# Substitutions in a minibinder against YbaZ

An arginine on a target helix is the landmark of this binding site, offering both a charged tip for acidic partners and a long stalk for nonpolar ones. The target is the O(6)-alkylguanine repair protein YbaZ from Nevskiaceae, and the binder is a helical minibinder of 80 residues.

Target sequence: MTRVPSKPITAADAYPLIFAVIRRIPRGKVASYAQIAYAAGLPGRARMVGRALADAGGAGPKLPWHRVINAQGRIALPRSSEAYVEQKSRLIAEGVLFEGDRVSFTRYGWKRGSAPVLD

Starting binder: QSVLEEFEDFVEEYLDRYQDDDAAFPLYALIREMKRRESAGASELELLDALERYARYFPPRVRRSIERFVRRQRRRLRRQ

Predicted structure:
């Protein structure tokens, strides 16, 4: 009987799991980095979610990276950056309302993304 | 150790010290941009100049930390 070896997860192994979760965020909903990490089977690895998004770089329109914000409901990018403006514009176009610089997780939070994606 | 390698270490140390998960995405994006510039032939001093310019887009704690990093690296390079 052959067993699948157990290894610490690498960035190369983690990124597909993270992206698969991000692709599931519905239009008009948002998720935090920690929520994505948990749903990807990587609890406590919110930093790796941020790294995966950065390494994806302009991964094009297929990855809804704009739907990922921090736990306080804020866009993590620097406020004057072009990427900040783009992320905010995409969320507004999807019907997400900002109160100042915050998005309400009560109203716009992705509720179904709390379960880890195992296998 | 190159400026880029030192900056990668700085980012991990900053994120660990302050537990500043909000800064993770933009800081890793900055590493990616510095890698691109290095591959395109940027010198270590040119990388430091770029880091100093990019620091201006960050909140004060991150900005000041990057500016301190740049100053330390410029001092290190002058001793070589």
């Amino acid at each position: 009987m052959t067993r699948v070896p157990s290894k610490p997860i690498t960035a190369a192994d983690a990124y597909p799991l993270i992206f698969a979760v991000i692709r599931r965020i519905p239009r008009g909903k948002v998720a935090s980095y920690a929520q994505i990490a948990y749903a990807a089977g990587l609890p406590g690895r919110a930093r790796m979610v941020g790294r995966a998004l950065a390494d994806a770089g302009g991964a094009g329109p297929k990855l809804p990276w704009h739907r990922v914000i921090n736990a306080q409901g804020r866009i993590a990018l620097p406020r004057s950056s072009e990427a900040y403006v783009e992320q905010k514009s995409r969320l507004i176009a999807e019907g997400v309302l900002f109160e100042g610089d915050r998005v309400s997780f009560t109203r716009y939070g992705w509720k179904r993304g709390s379960a880890p994606v195992l296998d | 150790q190159s400026v880029l390698e030192e900056f990668e270490d700085f980012v991990e140390e900053y994120l660990d010290r302050y537990q500043d998960d909000d800064a993770a995405f933009p800081l890793y994006a900055l590493i990616r941009e510095m890698k691109r510039r290095e591959s395109a032939g940027a010198s270590e001093l040119e990388l430091l100049d770029a880091l100093e310019r990019y620091a201006r887009y960050f909140p004060p704690r991150v900005r000041r930390s990057i500016e301190r990093f740049v100053r330390r690296q410029r001092r290190r390079l002058r001793r070589q």

All structures here are computed, and every verdict on binding is a prediction from a modelled interface, not a measurement.

At the start, binder E12 and D16 form salt bridges with that arginine, R47, while binder L15, A24 and Y28 lie against it. Each candidate is made from the running best and compared with it, and its substitutions are carried forward only if it ranks higher.

## Candidate 1: Y57G

Is Y57G likely to make the binder stickier toward the target?

Result: Yes, it is predicted to be stickier. Binder Y57, in helix 3, rests on target loop residues P78 and S80, whereas glycine only grazes that loop. Elsewhere, binder P26 gains contact with target L77, and the backbone of binder L15 hydrogen-bonds to target R47. The bulky ring may have kept the binder from settling. Y57G enters the running best.

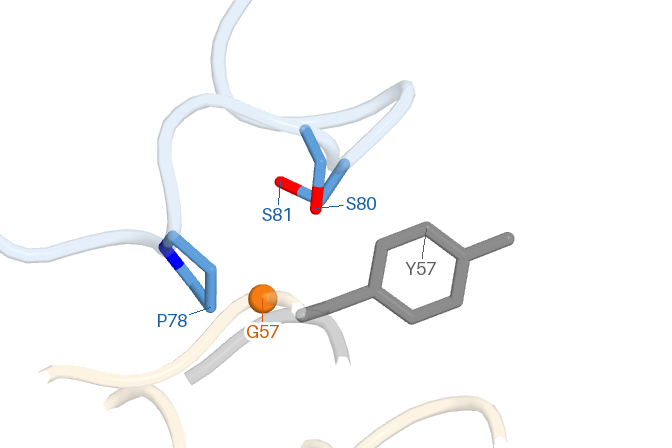
Y57G near target P78, S80 and S81, with the old side chain in gray, the new residue in orange and the target's residues in blue. These views use one predicted model apiece and draw its polar contacts as dashes; the text goes by what most predictions agree on, which may be fewer bonds.

## Candidate 2: D21I

Does D21I help, hurt or make no difference?

Result: It helps predicted binding. In binder helix 2, D21 only brushes target A46 and R47, but isoleucine fits against A46, whose methyl group probably suits a nonpolar neighbour. Target R47 gains a hydrogen bond from binder Y28 and loses the one to the L15 backbone. The running best now carries Y57G/D21I.

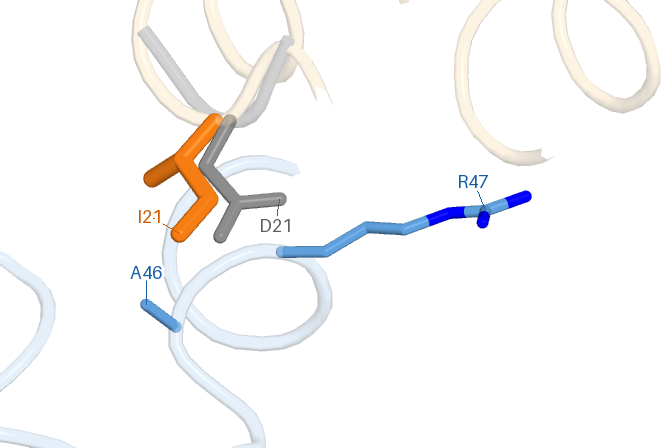
D21I beside target A46 and R47.

## Candidate 3: L15F

Which direction does affinity for the target move with L15F?

Result: Nowhere much; computed affinity stays about level. Both side chains lean on target R47 from binder helix 1. Binder D16 loses its salt bridge to R47, while binder F25 picks up target W65, changes that may offset each other. The running best keeps leucine.

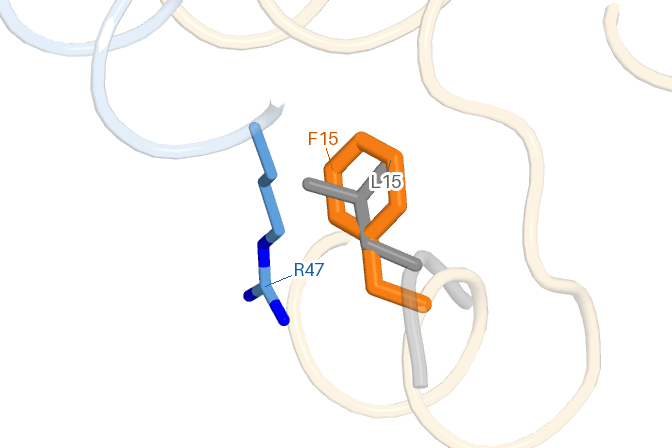
L15F next to target R47.

## Candidate 4: F25V

Does the F25V variant enhance binding to the target?

Result: No, it is predicted to reduce binding. F25, in binder helix 2, nestles among target Y33, G50, L53, A54 and L77, of which valine reaches only Y33. The binder shifts, pulling its I21, D22 and P26 off target A46, N70 and A76, and bringing its E8 near the similarly charged target D55. Valine seems too short to anchor the helix in this pocket.

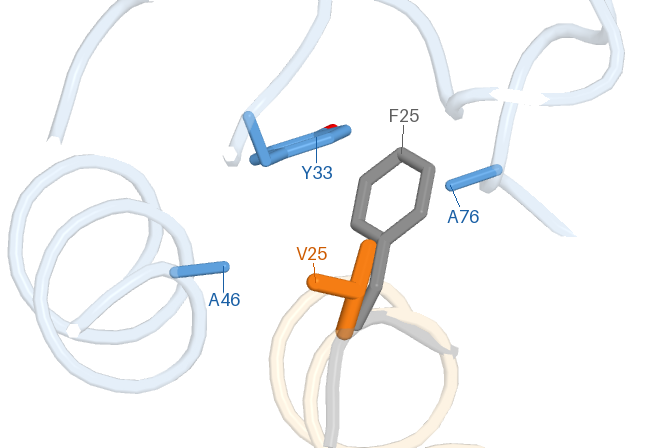
F25V with target Y33, A46 and A76, the old binder laid onto the new pose.

## Candidate 5: D22N/F25T

Should I prioritize D22N/F25T when choosing which binders to make?

Result: No, deprioritize it; expected binding falls steeply. In the running best, D22 of helix 2 touches and hydrogen-bonds to target N70, while F25 fills its pocket. The variant has no reliable bound arrangement, so its contacts are unknown. Losing the charge, the ring or both could be responsible.

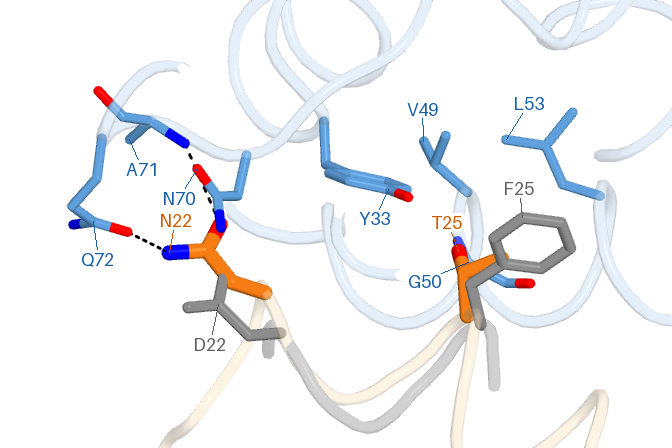
D22N/F25T among target Y33, G50, L53, N70 and Q72.

## Candidate 6: D22P/A24L

Would ordering D22P/A24L give me a better binder than I have now?

Result: No, the prediction is a far worse binder, and one that cannot be placed on the target with confidence. Proline lacks the group that binder D22 uses to bond with target N70, and leucine may crowd the spot where binder A24 meets target R47. Since they arrive together, neither can be singled out.

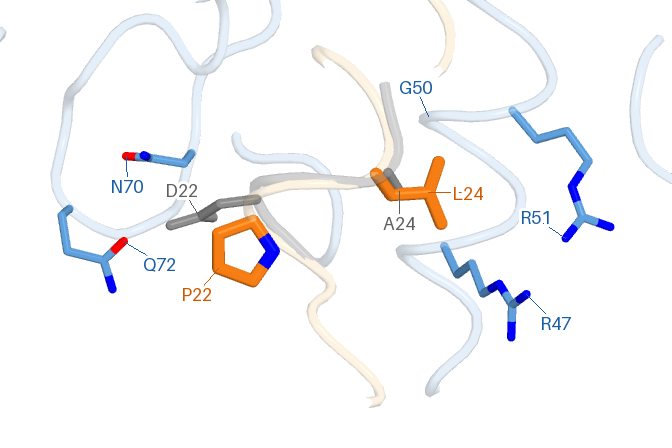
D22P/A24L with target R47, G50, R51, N70 and Q72.

## Candidate 7: F58I

Is F58I likely to make the binder stickier?

Result: No, it is modelled as less sticky. Either side chain at this binder loop position touches target P78, but with isoleucine, binder P26 loses its own hold on P78. Binder Y54 now meets target S81, and binder G57 forms a backbone hydrogen bond with target R79, yet these gains do not compensate. An aromatic face may suit the target's proline ring better.

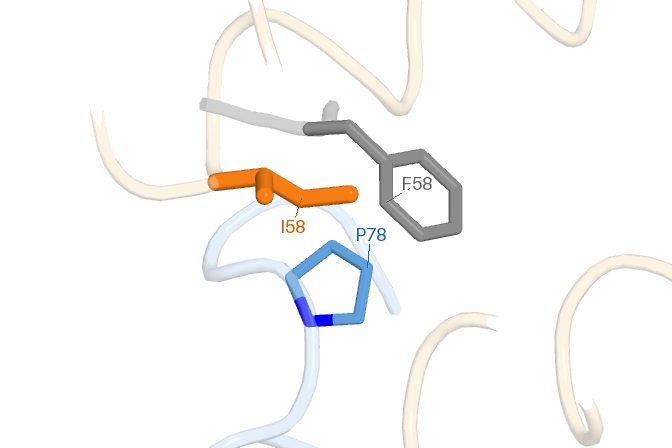
F58I beside target P78.

## Candidate 8: D22L

How does D22L rate: helpful, harmful or neutral?

Result: Very harmful to predicted binding. Leucine cannot reproduce the hydrogen bond from binder D22 to target N70, and no dependable complex emerges. With nothing else changed, this suggests that the small, charged aspartate is important for seating helix 2.

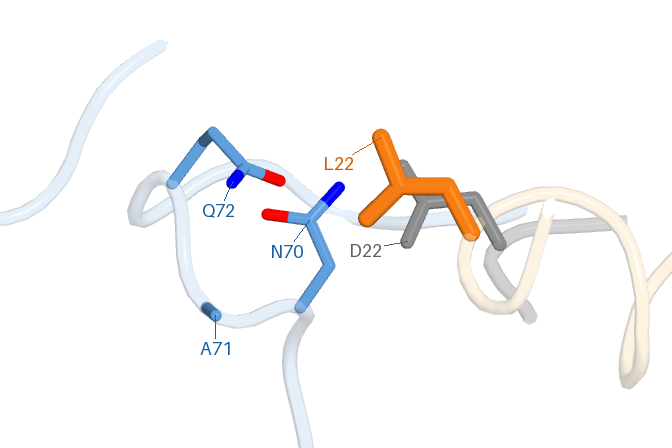
D22L near target N70, A71 and Q72.

## Candidate 9: P26Q

Which way does affinity move with P26Q?

Result: Downward, by prediction. P26, in binder helix 2, lies along target A76, L77 and P78, while glutamine merely skims A76. The binder moves, and its I21, D22 and A24 lose their packing against target A46, N70 and R47. The compact, nonpolar proline probably fits this loop as a long polar side chain cannot.

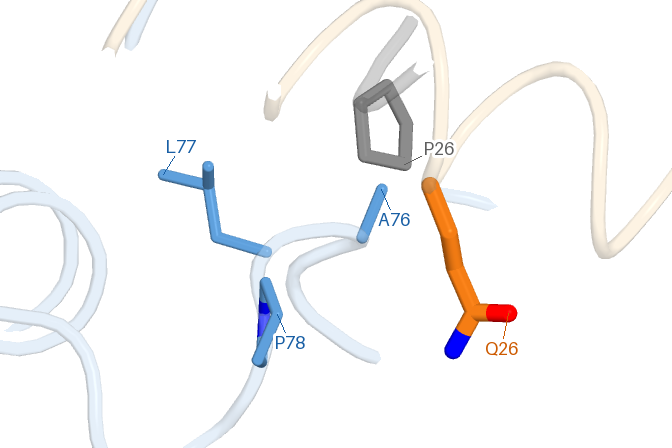
P26Q alongside target A76, L77 and P78.

## Candidate 10: L15H

Does L15H enhance binding to the target?

Result: No, it reduces modelled binding. Histidine at binder position 15 sits against target R47 just as leucine does, so the contacts do not explain the drop. One possibility is that the arginine's stalk prefers a nonpolar partner, which would fit the tolerance for phenylalanine.

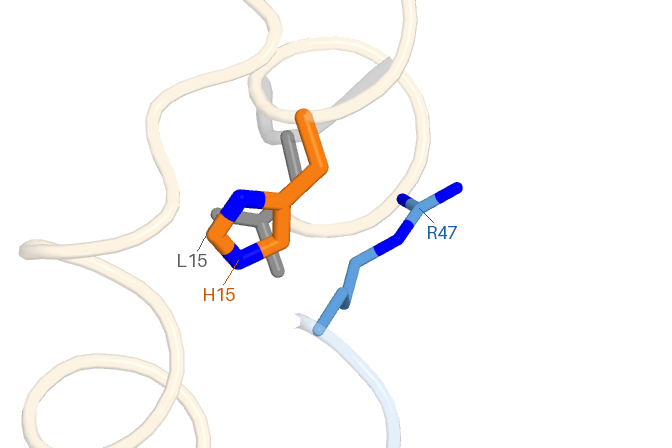
L15H beside target R47.

## Candidate 11: G57Y

Should G57Y be a priority among the binders to make?

Result: No; predicted binding falls sharply. This restores the starting tyrosine to a binder that now has I21, and the ring again lies on target P78 and S80. The direction agrees with the first candidate: added contact need not be favorable, although the contacts alone do not account for so large a loss.

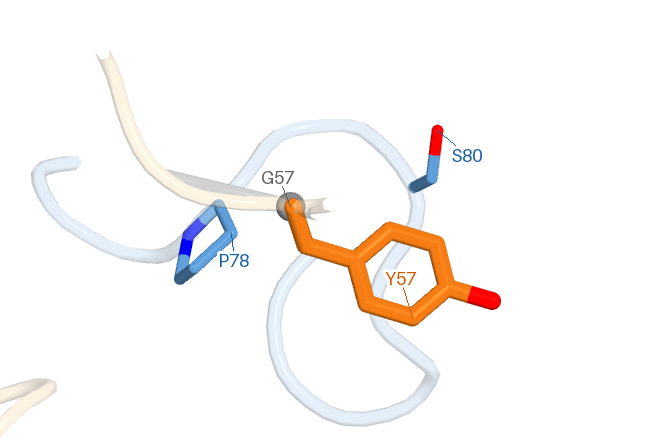
G57Y with target P78 and S80.

## Candidate 12: D16Y/D22L

Would I get a better binder by ordering D16Y/D22L?

Result: No, a far worse one is expected. The binder gives up the acid that pairs with target R47 and the one that bonds to target N70, and its position on the target becomes uncertain. D22L alone is similarly damaging, so this says little about D16Y.

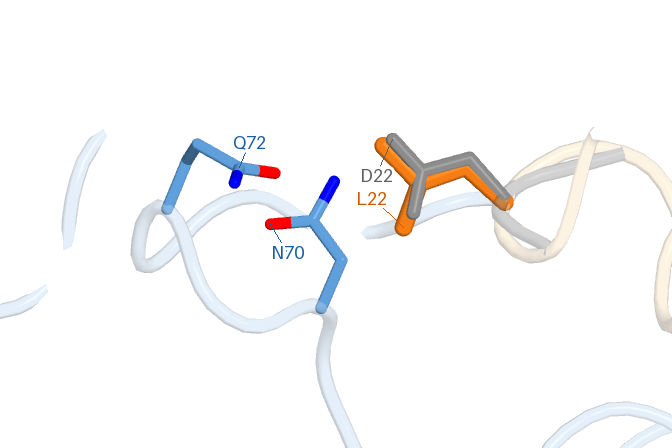
D22L near target N70 and Q72, the variant laid onto the earlier design's pose.

## Candidate 13: D16W

Is the binder likely to be stickier with D16W?

Result: No, it is predicted to be less sticky. Tryptophan hardly reaches target R47, and the salt bridge from binder position 16 disappears. R47 also loses its bridge with binder E12, its packing with L15 and its hydrogen bond with Y28. New hydrogen bonds to it from binder Q19 and the L15 backbone apparently cannot replace that charged network.

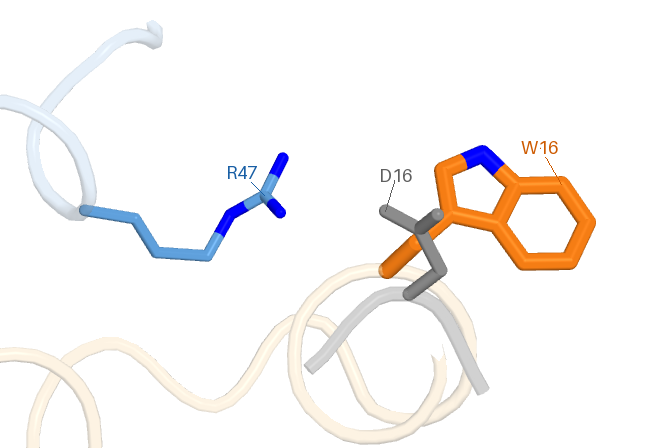
D16W next to target R47.

## Candidate 14: F25S

Does F25S help, hurt or leave things level?

Result: It hurts computed binding badly. Of the pocket around binder F25, serine retains only target Y33. The binder slides, losing the packing of its I21, D22 and A24. The loss is larger than with valine, plausibly because serine is both smaller and polar.

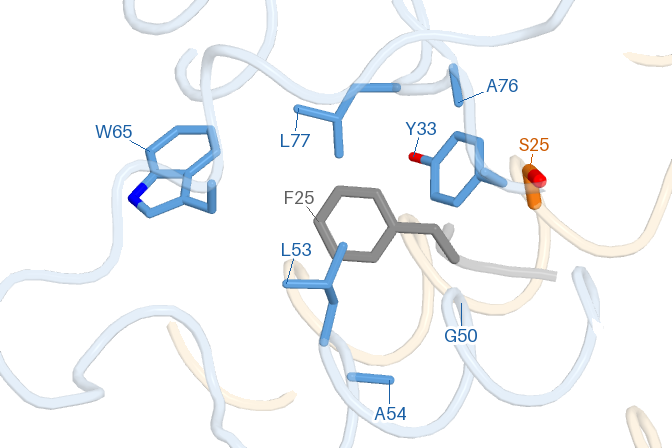
F25S among target Y33, G50, L53, A54 and L77.

## Candidate 15: G57Q

In which direction does G57Q move affinity?

Result: Neither; predicted affinity roughly stays put. Glutamine rests on target P78, which glycine scarcely meets, while binder P26 loses contact with target L77. Binder position 57 therefore seems able to accept a flexible side chain. The running best retains glycine.

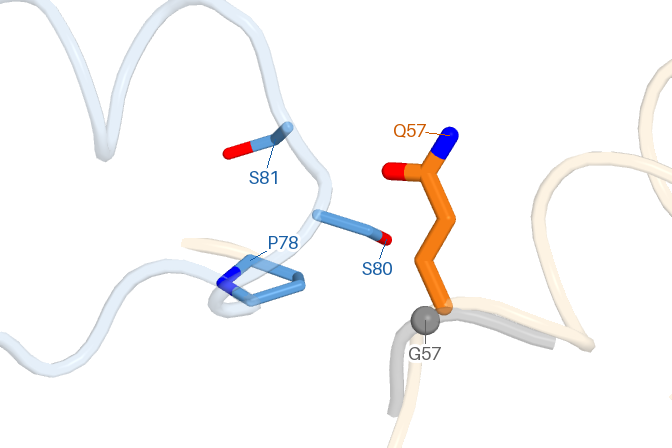
G57Q near target P78, S80 and S81.

## Candidate 16: R32N/E33K

Does the R32N/E33K variant enhance binding?

Result: Yes, it enhances predicted binding. In binder helix 2, R32 hydrogen-bonds to the backbone of target D55 and touches target G57. The shorter N32 instead hydrogen-bonds to target D55 and the backbone of target A54. Binder position 33 has no lasting target contact as either glutamate or lysine.

Asparagine may fit this end of the target helix more neatly, but the charge reversal next door could also matter, and neither is tested alone. Both substitutions join the running best.

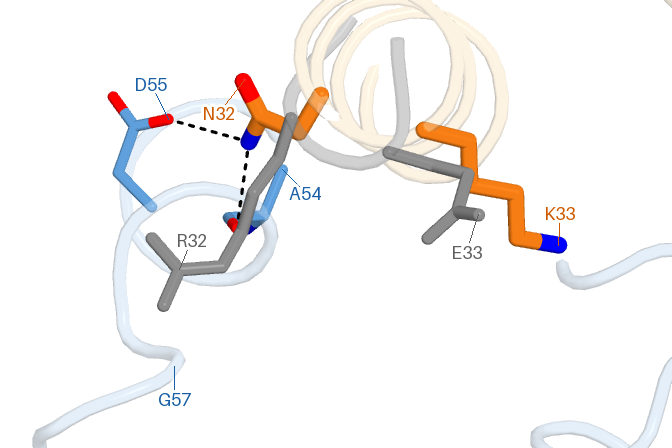
R32N/E33K with target A54, D55 and G57.

## Candidate 17: Y28E

Should I prioritize making Y28E?

Result: No, deprioritize it; modelled binding drops a long way. Y28, in binder helix 2, hydrogen-bonds to target R47 and lies against target R51. Glutamate might look like a natural partner for arginines, yet the variant finds no convincing placement. The tyrosine's reach and flat surface probably count for more here than a negative charge.

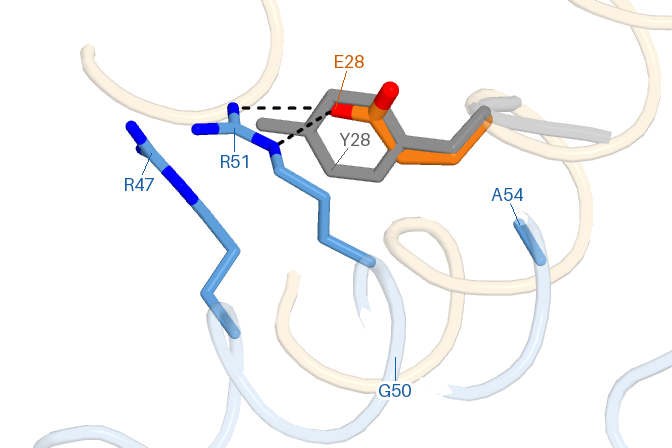
Y28E among target R47, G50, R51 and A54.

## Candidate 18: G57F

Would ordering G57F improve on the binder I have now?

Result: No, it is predicted to be a worse binder. Like tyrosine, phenylalanine presses on target P78 and S80, where glycine makes only glancing contact. Since both rings are unfavorable and glutamine is tolerated, rigid aromatic bulk is the likely problem. Glycine stays.

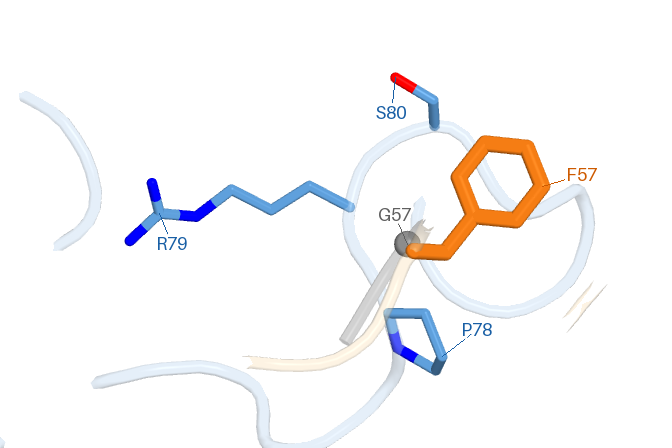
G57F beside target P78, R79 and S80.

## The design with D21I/R32N/E33K/Y57G

The overall best is candidate 16, which carries D21I/R32N/E33K/Y57G. Its predicted binding is far better than that of the starting design, and its interface is modelled with confidence.

Final binder: QSVLEEFEDFVEEYLDRYQDIDAAFPLYALINKMKRRESAGASELELLDALERYARGFPPRVRRSIERFVRRQRRRLRRQ

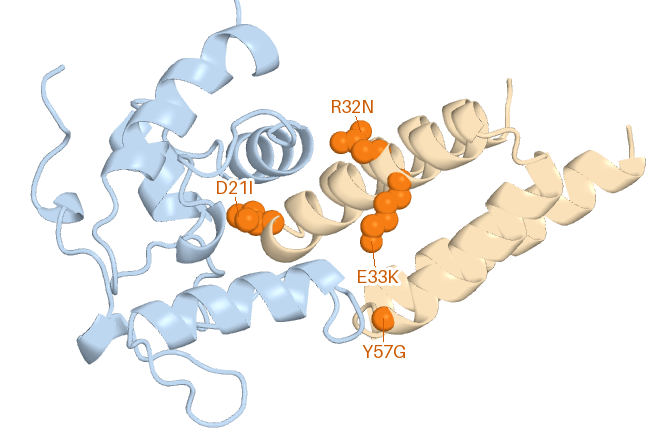
The whole final complex, with the target in pale blue, the binder in pale orange and D21I/R32N/E33K/Y57G as orange spheres.

## What does this target want from a binder?

The predictions favor an interface built on binder helix 2. They call for a large nonpolar ring at F25 to fill the pocket between target Y33, L53 and L77, an aspartate at position 22 facing target N70, and a tyrosine at position 28 spanning target R47 and R51. Nearby, they prefer nonpolar I21 against target A46 and compact P26 along target A76 to P78. Binder N32 and K33 are favored as a pair, with the asparagine bonding to target A54 and D55.

Around target R47, the favored designs keep salt bridges from binder E12 and D16, with leucine or phenylalanine at position 15. At target P78, they keep an aromatic ring at binder position 58 and glycine or glutamine at 57.

The predictions argue against shrinking binder F25, replacing D22, or putting glutamate at 28, glutamine at 26, tryptophan at 16, histidine at 15 or isoleucine at 58. They also disfavor an aromatic ring at 57, even though it touches more of the target than glycine does.